The starting design is a 79-residue minibinder that lies with its first helix against a mostly helical face of its target, a DUF3572 domain-containing protein from Martelella.

Target sequence: MQNFADPSENPSREHALAVEILVWLSGEPELLNRFSALTGINIGELRALSQSPGFESAMIGFIAGHEPTLMAFCHDCKVKPETVSHAWQKLEYGGQVD

Starting design: NNDDLKIELGPEDVPLIIVVAILYDIQKGKIERRRKEYGLSSEQVEELFVDYIRSQFSRMSELMQRKAVGIIRRRVRAA

This is the structural model for those sequences.
């Protein structure tokens, strides 16, 4: 059995969420088009993005930045909206916001 | 060796192919480390990738899951 979810917490929760968003986008052509329009990142650039330090921010920020998209993702993937907002706050402000 | 390899892919599957390639990239280091540690065969390595893909796509349609599995098998074998 796969040990990806090792108790040592590697990878981060934010990385795991970003991967879940990526998988979700792969099934929805219109969402991928919107992702590209808002981020400037083509489908052909996603692989390079996934290896960059900006990956989590791009994926989570795309979801968190548009309430209808956030609600659709959370419904489809059974993720709580506060999980996404907490992850986005952590990435944007280093885990602490005023 | 199973029906997932028989599923035909078209231009509409390009996003899925790319996402599966990304998932391969994410997981390959971990699976290679396990291959060395436990002396795994190529068939066992392939099934580790397949298990990972199934877990990531578990909330997607059955057809999409089967396509994703076929894609990862092809990628692992094409090494």
């Amino acid at each position: 059995m796969q040990n990806f979810a090792d108790p040592s917490e590697n990878p981060s929760r934010e990385h795991a969420l970003a991967v879940e968003i990526l998988v979700w986008l792969s099934g929805e052509p219109e969402l991928l088009n919107r992702f590209s329009a808002l981020t400037g990142i083509n489908i052909g650039e996603l692989r390079a993005l996934s290896q960059s330090p900006g990956f989590e921010s791009a994926m989570i920020g795309f979801i968190a930045g548009h309430e209808p998209t956030l609600m659709a993702f959370c419904h489809d993937c059974k993720v709580k909206p506060e999980t996404v907002s907490h992850a986005w706050q952590k990435l944007e402000y280093g885990g602490q916001v005023d | 060796n199973n029906d997932d390899l028989k599923i035909e892919l078209g231009p509409e599957d390009v996003p899925l192919i790319i996402v599966v390639a990304i998932l391969y990239d994410i997981q390959k280091g971990k699976i290679e480390r396990r291959r060395k540690e436990y002396g795994l065969s190529s068939e066992q390595v392939e099934e580790l990738f397949v298990d990972y893909i199934r877990s990531q796509f578990s909330r997607m349609s059955e057809l999409m899951q089967r396509k994703a599995v076929g894609i990862i098998r092809r990628r692992v074998r094409a090494a």

Along the binder's first helix, Pro15, Ile18, Val19 and Ile22 cover a hydrophobic patch formed by target Leu22, Val23, Leu32, Ile43 and Leu46, while binder Asp25 makes a salt bridge with target Arg47. A second group, binder Phe57, Arg59, Met60 and Met64, reaches the target around Val23, Trp24, Gly27 and Cys77. All structures and effects on binding described here are computed, not measured.

## Design 1: R33Y and R59H

Binder Arg33, in the first helix, has no steady contact with the target. Arg59, in the loop after the second helix, rests against target Cys77 and Lys78 and hydrogen-bonds to the Cys77 backbone. Following R33Y and R59H, the complex shows improved predicted binding, and this design becomes the running best.

His59 keeps the arginine's contacts, Tyr33 reaches target Pro7, and binder Leu23 now meets target Val23. The new ring contact may help, as may the removal of a positive charge beside Lys78, but this design cannot separate the two mutations.

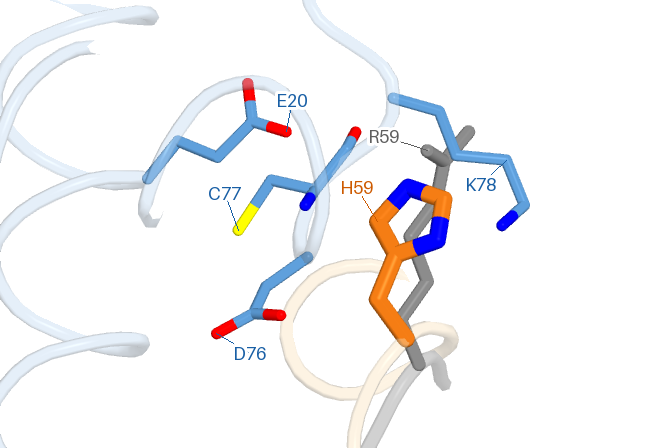
R59H beside target Glu20, Asp76, Cys77 and Lys78, with the old side chain in gray, the new one in orange and target residues in blue. Throughout, dashed lines are the polar contacts of just the one model drawn; the discussion ignores those that don't recur across predictions.

## Design 2: I22A

Binder Ile22 sits in the first helix, touching target Leu22, Leu46, Arg47 and Ser50. The I22A variant, built from the running best, is predicted to be the stronger binder, and the mutation is carried forward.

Ala22 touches only Arg47, but its surroundings adjust. Binder Asp25 now lies against Arg47, Ile26 reaches target Ser50, and Gln56 meets target Val19. In exchange, Asp25 loses a hydrogen bond to target Gln51, and binder Val19 leaves target Val23. A smaller side chain plausibly lets the helix settle more comfortably, so a residue with many contacts need not be the best fit.

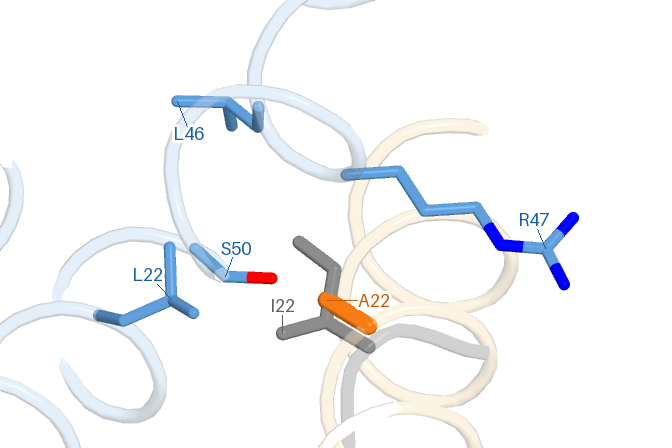
I22A with target Leu22, Leu46, Arg47 and Ser50.

## Design 3: F57I

Binder Phe57, in the second helix, rests on target Val23. The complex bearing F57I is predicted to be far looser than with the running best, so phenylalanine stays.

Ile57 only grazes Val23. Nearby, binder His59 loses both its hydrogen bond to target Cys77 and its contact with Lys78, and new contacts along the first helix do not compensate. The aromatic ring probably fills a space that the shorter, branched isoleucine cannot, and may help position the loop that follows.

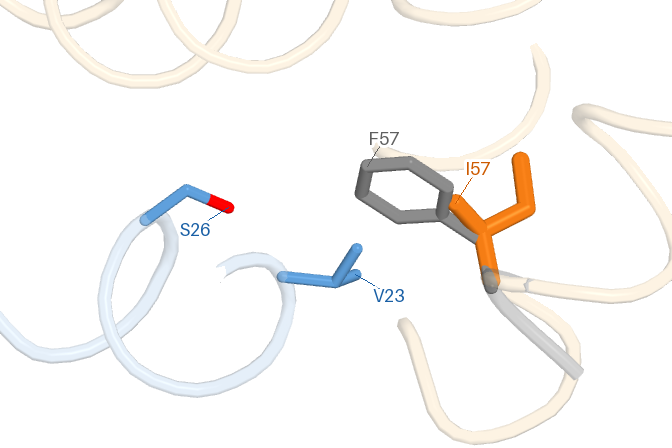
F57I with target Val23 and Ser26.

## Design 4: V19T and A22T

Binder Val19 contacts target Leu22 and Ser26, and Ala22, one helical turn along, contacts target Arg47. Following V19T and A22T, the complex shows severely impaired binding in the prediction, and neither mutation is kept.

The contacts alone do not explain this: both threonines keep the old partners, and Thr22 adds target Leu22, although binder Asp25 sits less snugly against Arg47. One likely cost is placing hydroxyl groups against a hydrophobic patch, where they give up water without good replacement partners. Either mutation could account for most of the loss.

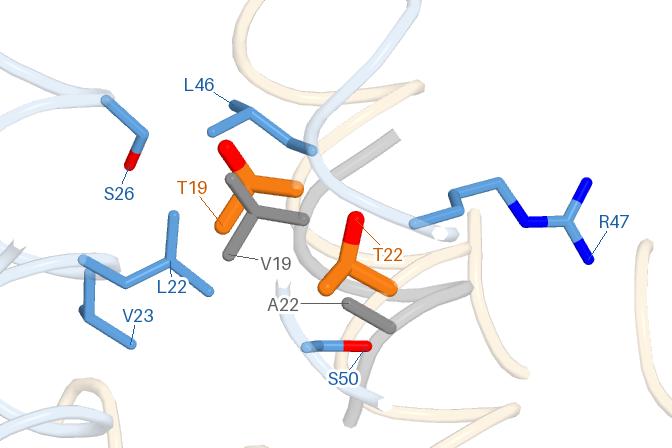
V19T and A22T with target Leu22, Val23, Ser26, Leu46, Arg47 and Ser50.

## Design 5: Y33F

Binder Tyr33 leans on target Pro7, and Y33F removes just its hydroxyl group. The variant is predicted to bind neither more strongly nor more weakly than the running best, which keeps its tyrosine.

Phe33 makes no lasting contact with the target, and binder Gln56 comes away from target Val19. Since both contacts vanish at no apparent cost, they probably contribute little.

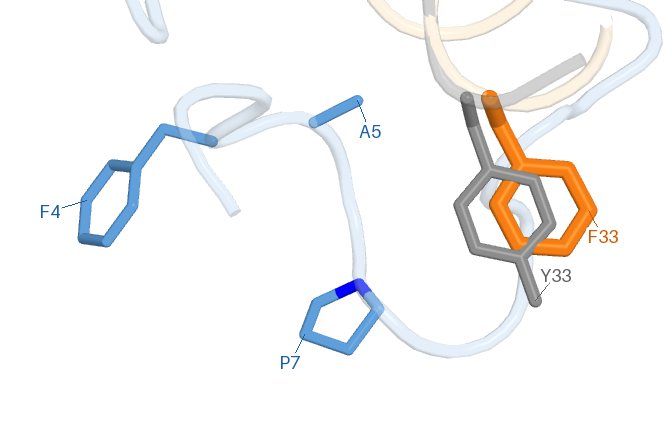
Y33F with target Phe4, Ala5 and Pro7.

## Design 6: L23E and M60R

Binder Leu23, in the first helix, and Met60, in the loop, converge on target Val23, with Met60 also touching Trp24. The complex bearing L23E and M60R is expected to be much looser than with the running best, and both mutations are dropped.

The variant cannot be placed reliably on the target, so its contacts are unknown. Putting charged side chains in place of two hydrophobic ones likely spoils the cover over Val23 and Trp24, though the share due to each is unclear.

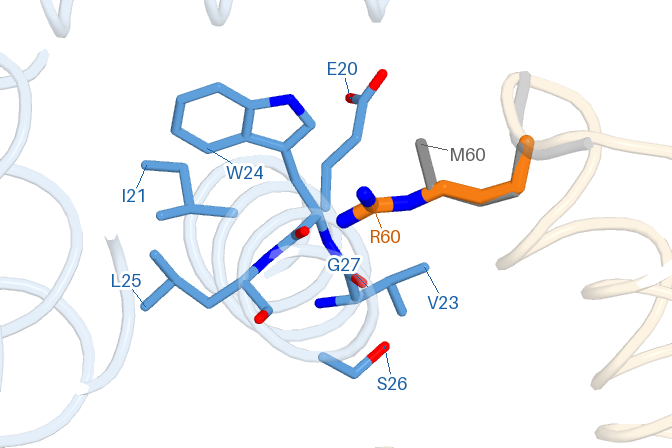
M60R, laid onto the earlier design's pose, with target residues including Glu20, Val23, Trp24 and Gly27.

## Design 7: S58R

Binder Ser58 lies in the loop between Phe57 and His59 and does not consistently touch the target. Following S58R, the complex shows improved computed binding, and this design becomes the running best.

Arg58 forms a salt bridge with target Glu20, while binder Ile26 loses its contact with target Ser50. The gain most likely comes from a long, positive side chain reaching an acid that serine left unpaired. An idle position at the rim can thus add an interaction while leaving the hydrophobic center in place.

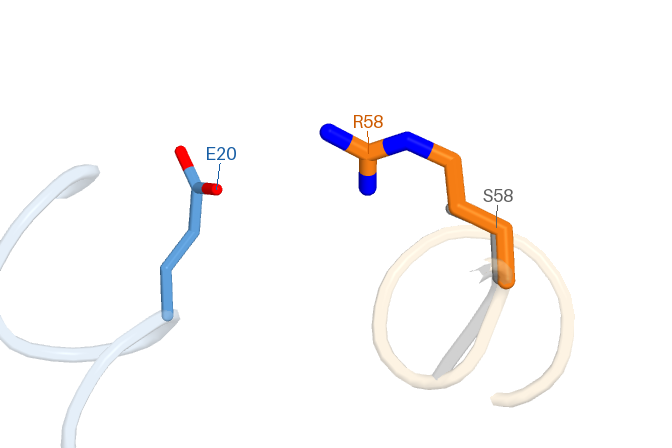
S58R with target Glu20.

## Design 8: P15A and D25E

Binder Pro15 nestles against target Leu32 and Ile43, and farther along the same helix Asp25 holds the salt bridge with target Arg47. Built from the running best, the variant with P15A and D25E is predicted to be by far the weaker binder and is set aside.

Its modelled placement is too uncertain to read contacts from. Alanine may cover the hydrophobic pair less well than the proline ring, and glutamate, despite keeping the charge, may be too long for the salt bridge's geometry. Neither explanation is tested separately here.

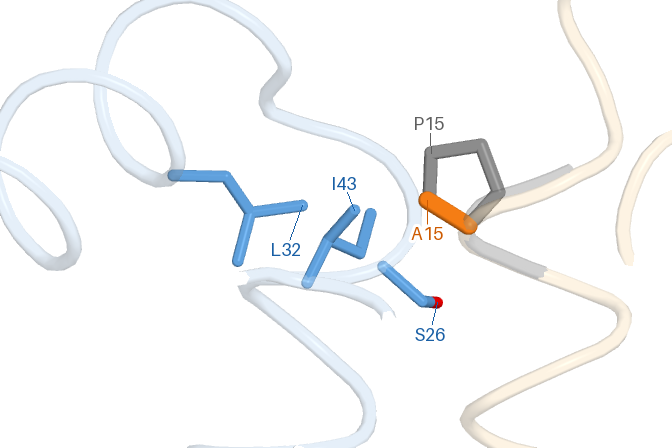
P15A, laid onto the earlier design's pose, with target Ser26, Leu32 and Ile43.

## Design 9: V19L and I26R

In the first helix, binder Val19 sits on target Leu22 and Ser26, and Ile26 touches target His15. The complex bearing V19L and I26R is computed to be far looser, so the running best stands.

No dependable bound arrangement emerges. Leucine may crowd the space that valine fills, while arginine brings length and charge to a position that was nonpolar. The pair does not reveal whether one or both are responsible.

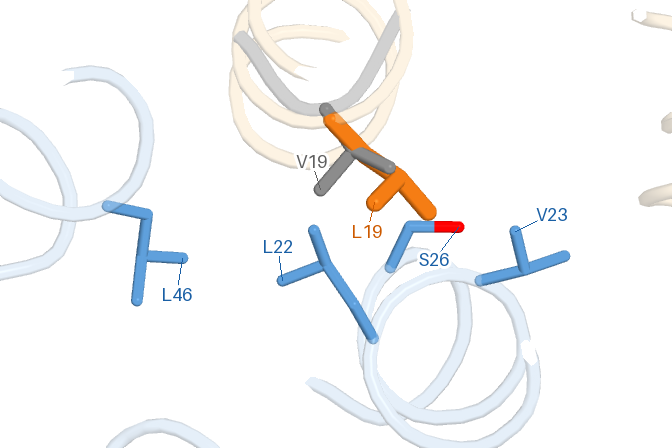
V19L, laid onto the earlier design's pose, with target Leu22, Val23, Ser26 and Leu46.

## Design 10: A21Y

Binder Ala21, in the first helix, touches target Arg47. Following A21Y, predicted binding is essentially unchanged, and alanine is retained.

Tyr21 also lies against Arg47. Binder Asp25 loses its close packing with that arginine, while Ile26 regains target Ser50. Position 21 appears to have room for a large ring, but the extra bulk seems only to trade one contact for another.

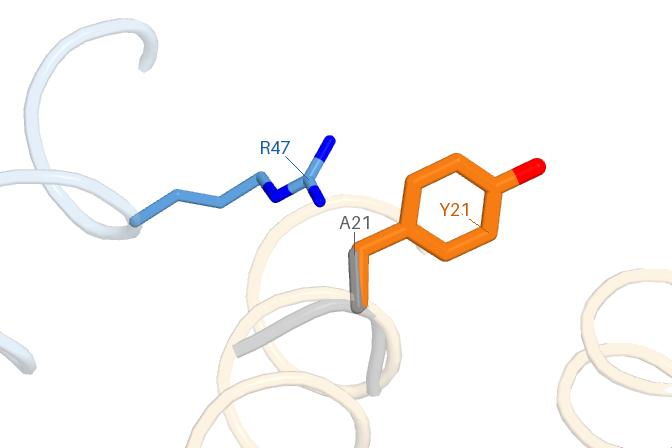
A21Y with target Arg47.

## Design 11: I18A

Binder Ile18, in the first helix, contacts target Ile43. The I18A variant is predicted to be neither a stronger nor a weaker binder than the running best, and it is not carried forward.

Ala18 merely brushes target Ile43 and Arg47, and the contacts of binder Asp25 and Ile26 shift as they do with A21Y. The isoleucine seems dispensable, perhaps because binder Pro15 still covers Ile43.

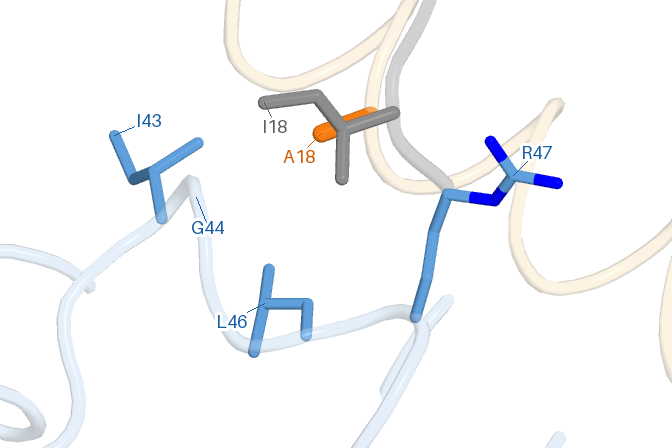
I18A with target Ile43, Gly44, Leu46 and Arg47.

## Design 12: Y33R

In the current running best, binder Tyr33 rests on target Phe4, and Y33R restores the starting residue. The resulting complex is predicted to be about as tight as before, so Tyr33 remains.

Arg33 makes only glancing contact with target Ser8. Because undoing R33Y costs nothing evident, R59H is the likelier source of the gain in Design 1, although the binder has since changed at two other positions.

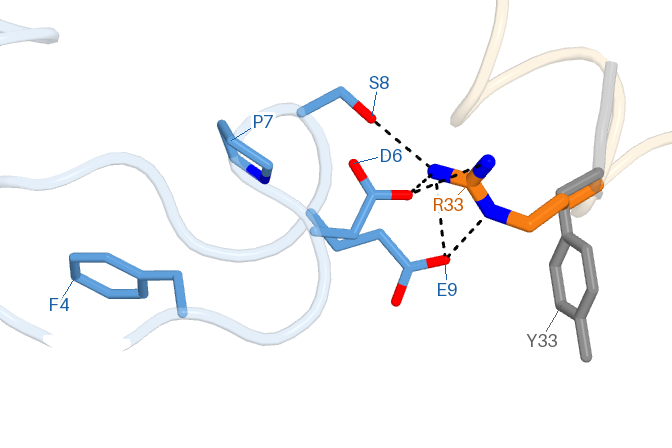
Y33R with target Phe4, Asp6, Pro7, Ser8 and Glu9.

## Design 13: Y33I

This mutation replaces the ring of binder Tyr33, which touches target Phe4, with a branched aliphatic side chain. Following Y33I, the complex shows about the same modelled binding, and the running best is unchanged.

Ile33 finds no stable partner on the target. The target's nearby N-terminal stretch may be too mobile to offer a firm surface, which would explain why such different side chains fare alike.

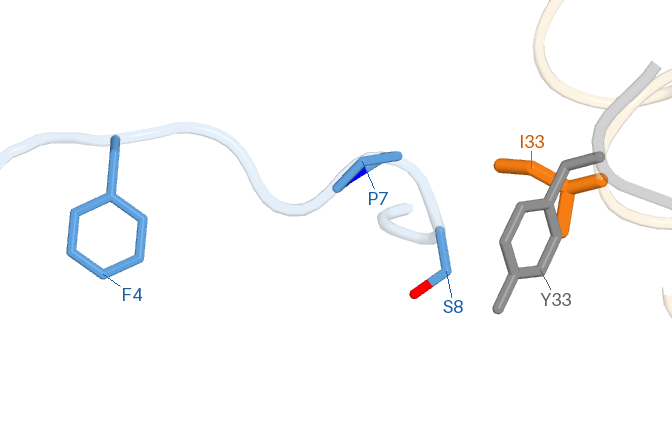
Y33I with target Phe4, Pro7 and Ser8.

## Design 14: V19L and Y33F

Binder Val19 meets target Leu22 and Ser26, while Tyr33 meets target Phe4. The variant with V19L and Y33F is predicted to be a much weaker binder than the running best and is discarded.

Leu19 keeps the valine's partners and adds target Val23, and Phe33 touches target Ala5 and Pro7. Y33F alone is neutral in Design 5, on a slightly earlier binder, so V19L is the probable cause. Despite its added contact, leucine may wedge the helix out of its preferred position.

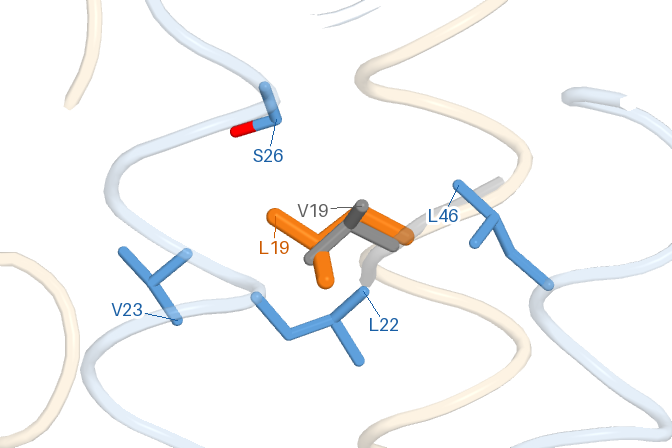
V19L with target Leu22, Val23, Ser26 and Leu46.

## Design 15: P15W

Binder Pro15 presents its compact ring to target Leu32 and Ile43. The complex bearing P15W is expected to be looser than with the running best, so proline is kept.

Trp15 holds both partners and also reaches target Leu46, while binder Val14 and Ile18 gain contacts with target Ile43 and Leu46, respectively. Farther away, binder Asp25 no longer nestles against target Arg47, and Met60 leaves target Val23. The bulky indole may tilt the binder, adding contact at one end at the expense of the rest.

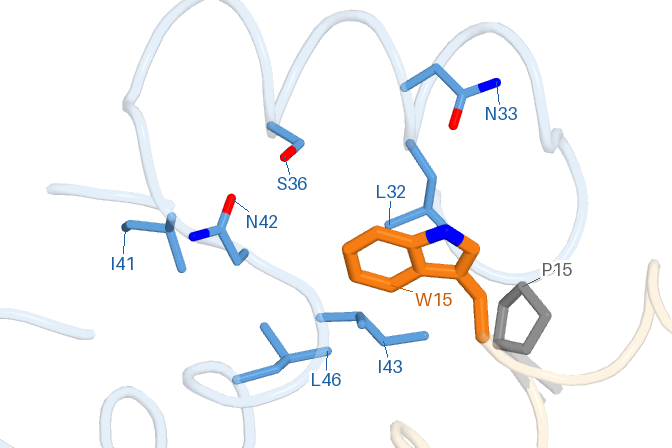
P15W with target residues including Leu32, Ser36, Ile43 and Leu46.

## Design 16: R75I

Binder Arg75, in the third helix, holds its positive charge close to that of target Arg47. Built from the running best, the R75I variant is computed to bind about equally well, and it is not adopted.

Ile75 has no persistent target contact, and binder Ile26 again reaches target Ser50. Any repulsion between the arginines is probably weak, perhaps softened by water and by binder Asp25.

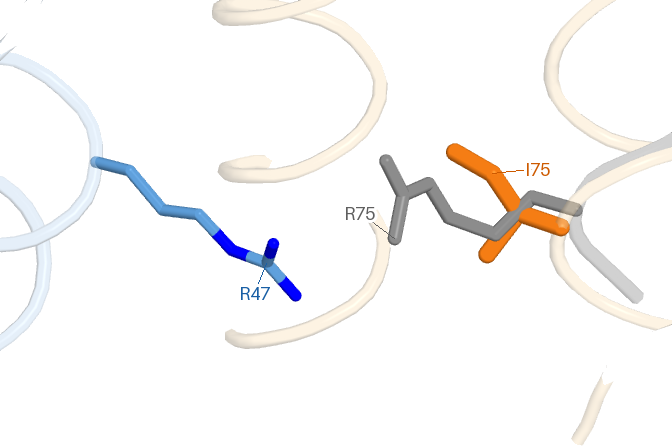
R75I with target Arg47.

## The overall best design

Design 7 is the best of the series. It carries I22A, R33Y, S58R and R59H, has a confidently modelled interface, and is predicted to bind far better than the starting design.

Final design: NNDDLKIELGPEDVPLIIVVAALYDIQKGKIEYRRKEYGLSSEQVEELFVDYIRSQFRHMSELMQRKAVGIIRRRVRAA

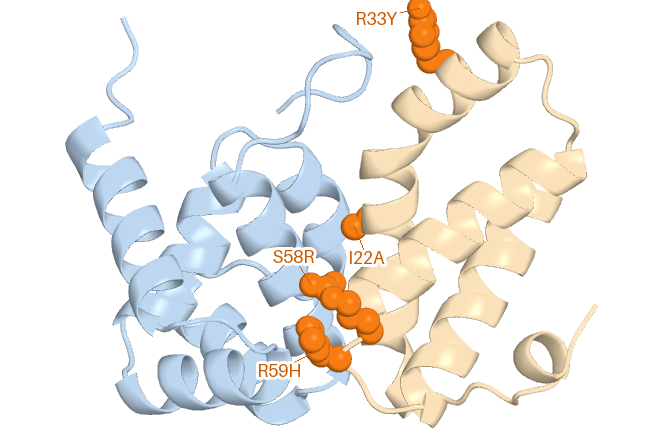
The whole final complex, with the target in pale blue, the binder in pale orange and side chains that differ from the start as orange spheres.

Against this target, the predictions favor a first helix with compact, nonpolar side chains facing the hydrophobic patch: binder Pro15, Val19 and Ala22. They also favor an aromatic Phe57 on target Val23, a positive Arg58 for target Glu20, and probably His59 beside target Cys77 and Lys78. Hydrophobic Leu23, Ile26 and Met60 on the binder, and Asp25 opposite target Arg47, look worth keeping, though the evidence comes only from paired mutations. Binder positions 18, 21, 33 and 75 tolerate the substitutions tried.

The predictions argue against extra bulk at binder positions 15, 19 and 22 and against trading the ring at 57 for isoleucine. With less certainty, they also disfavor polar or charged side chains over target Leu22, Val23 and Trp24.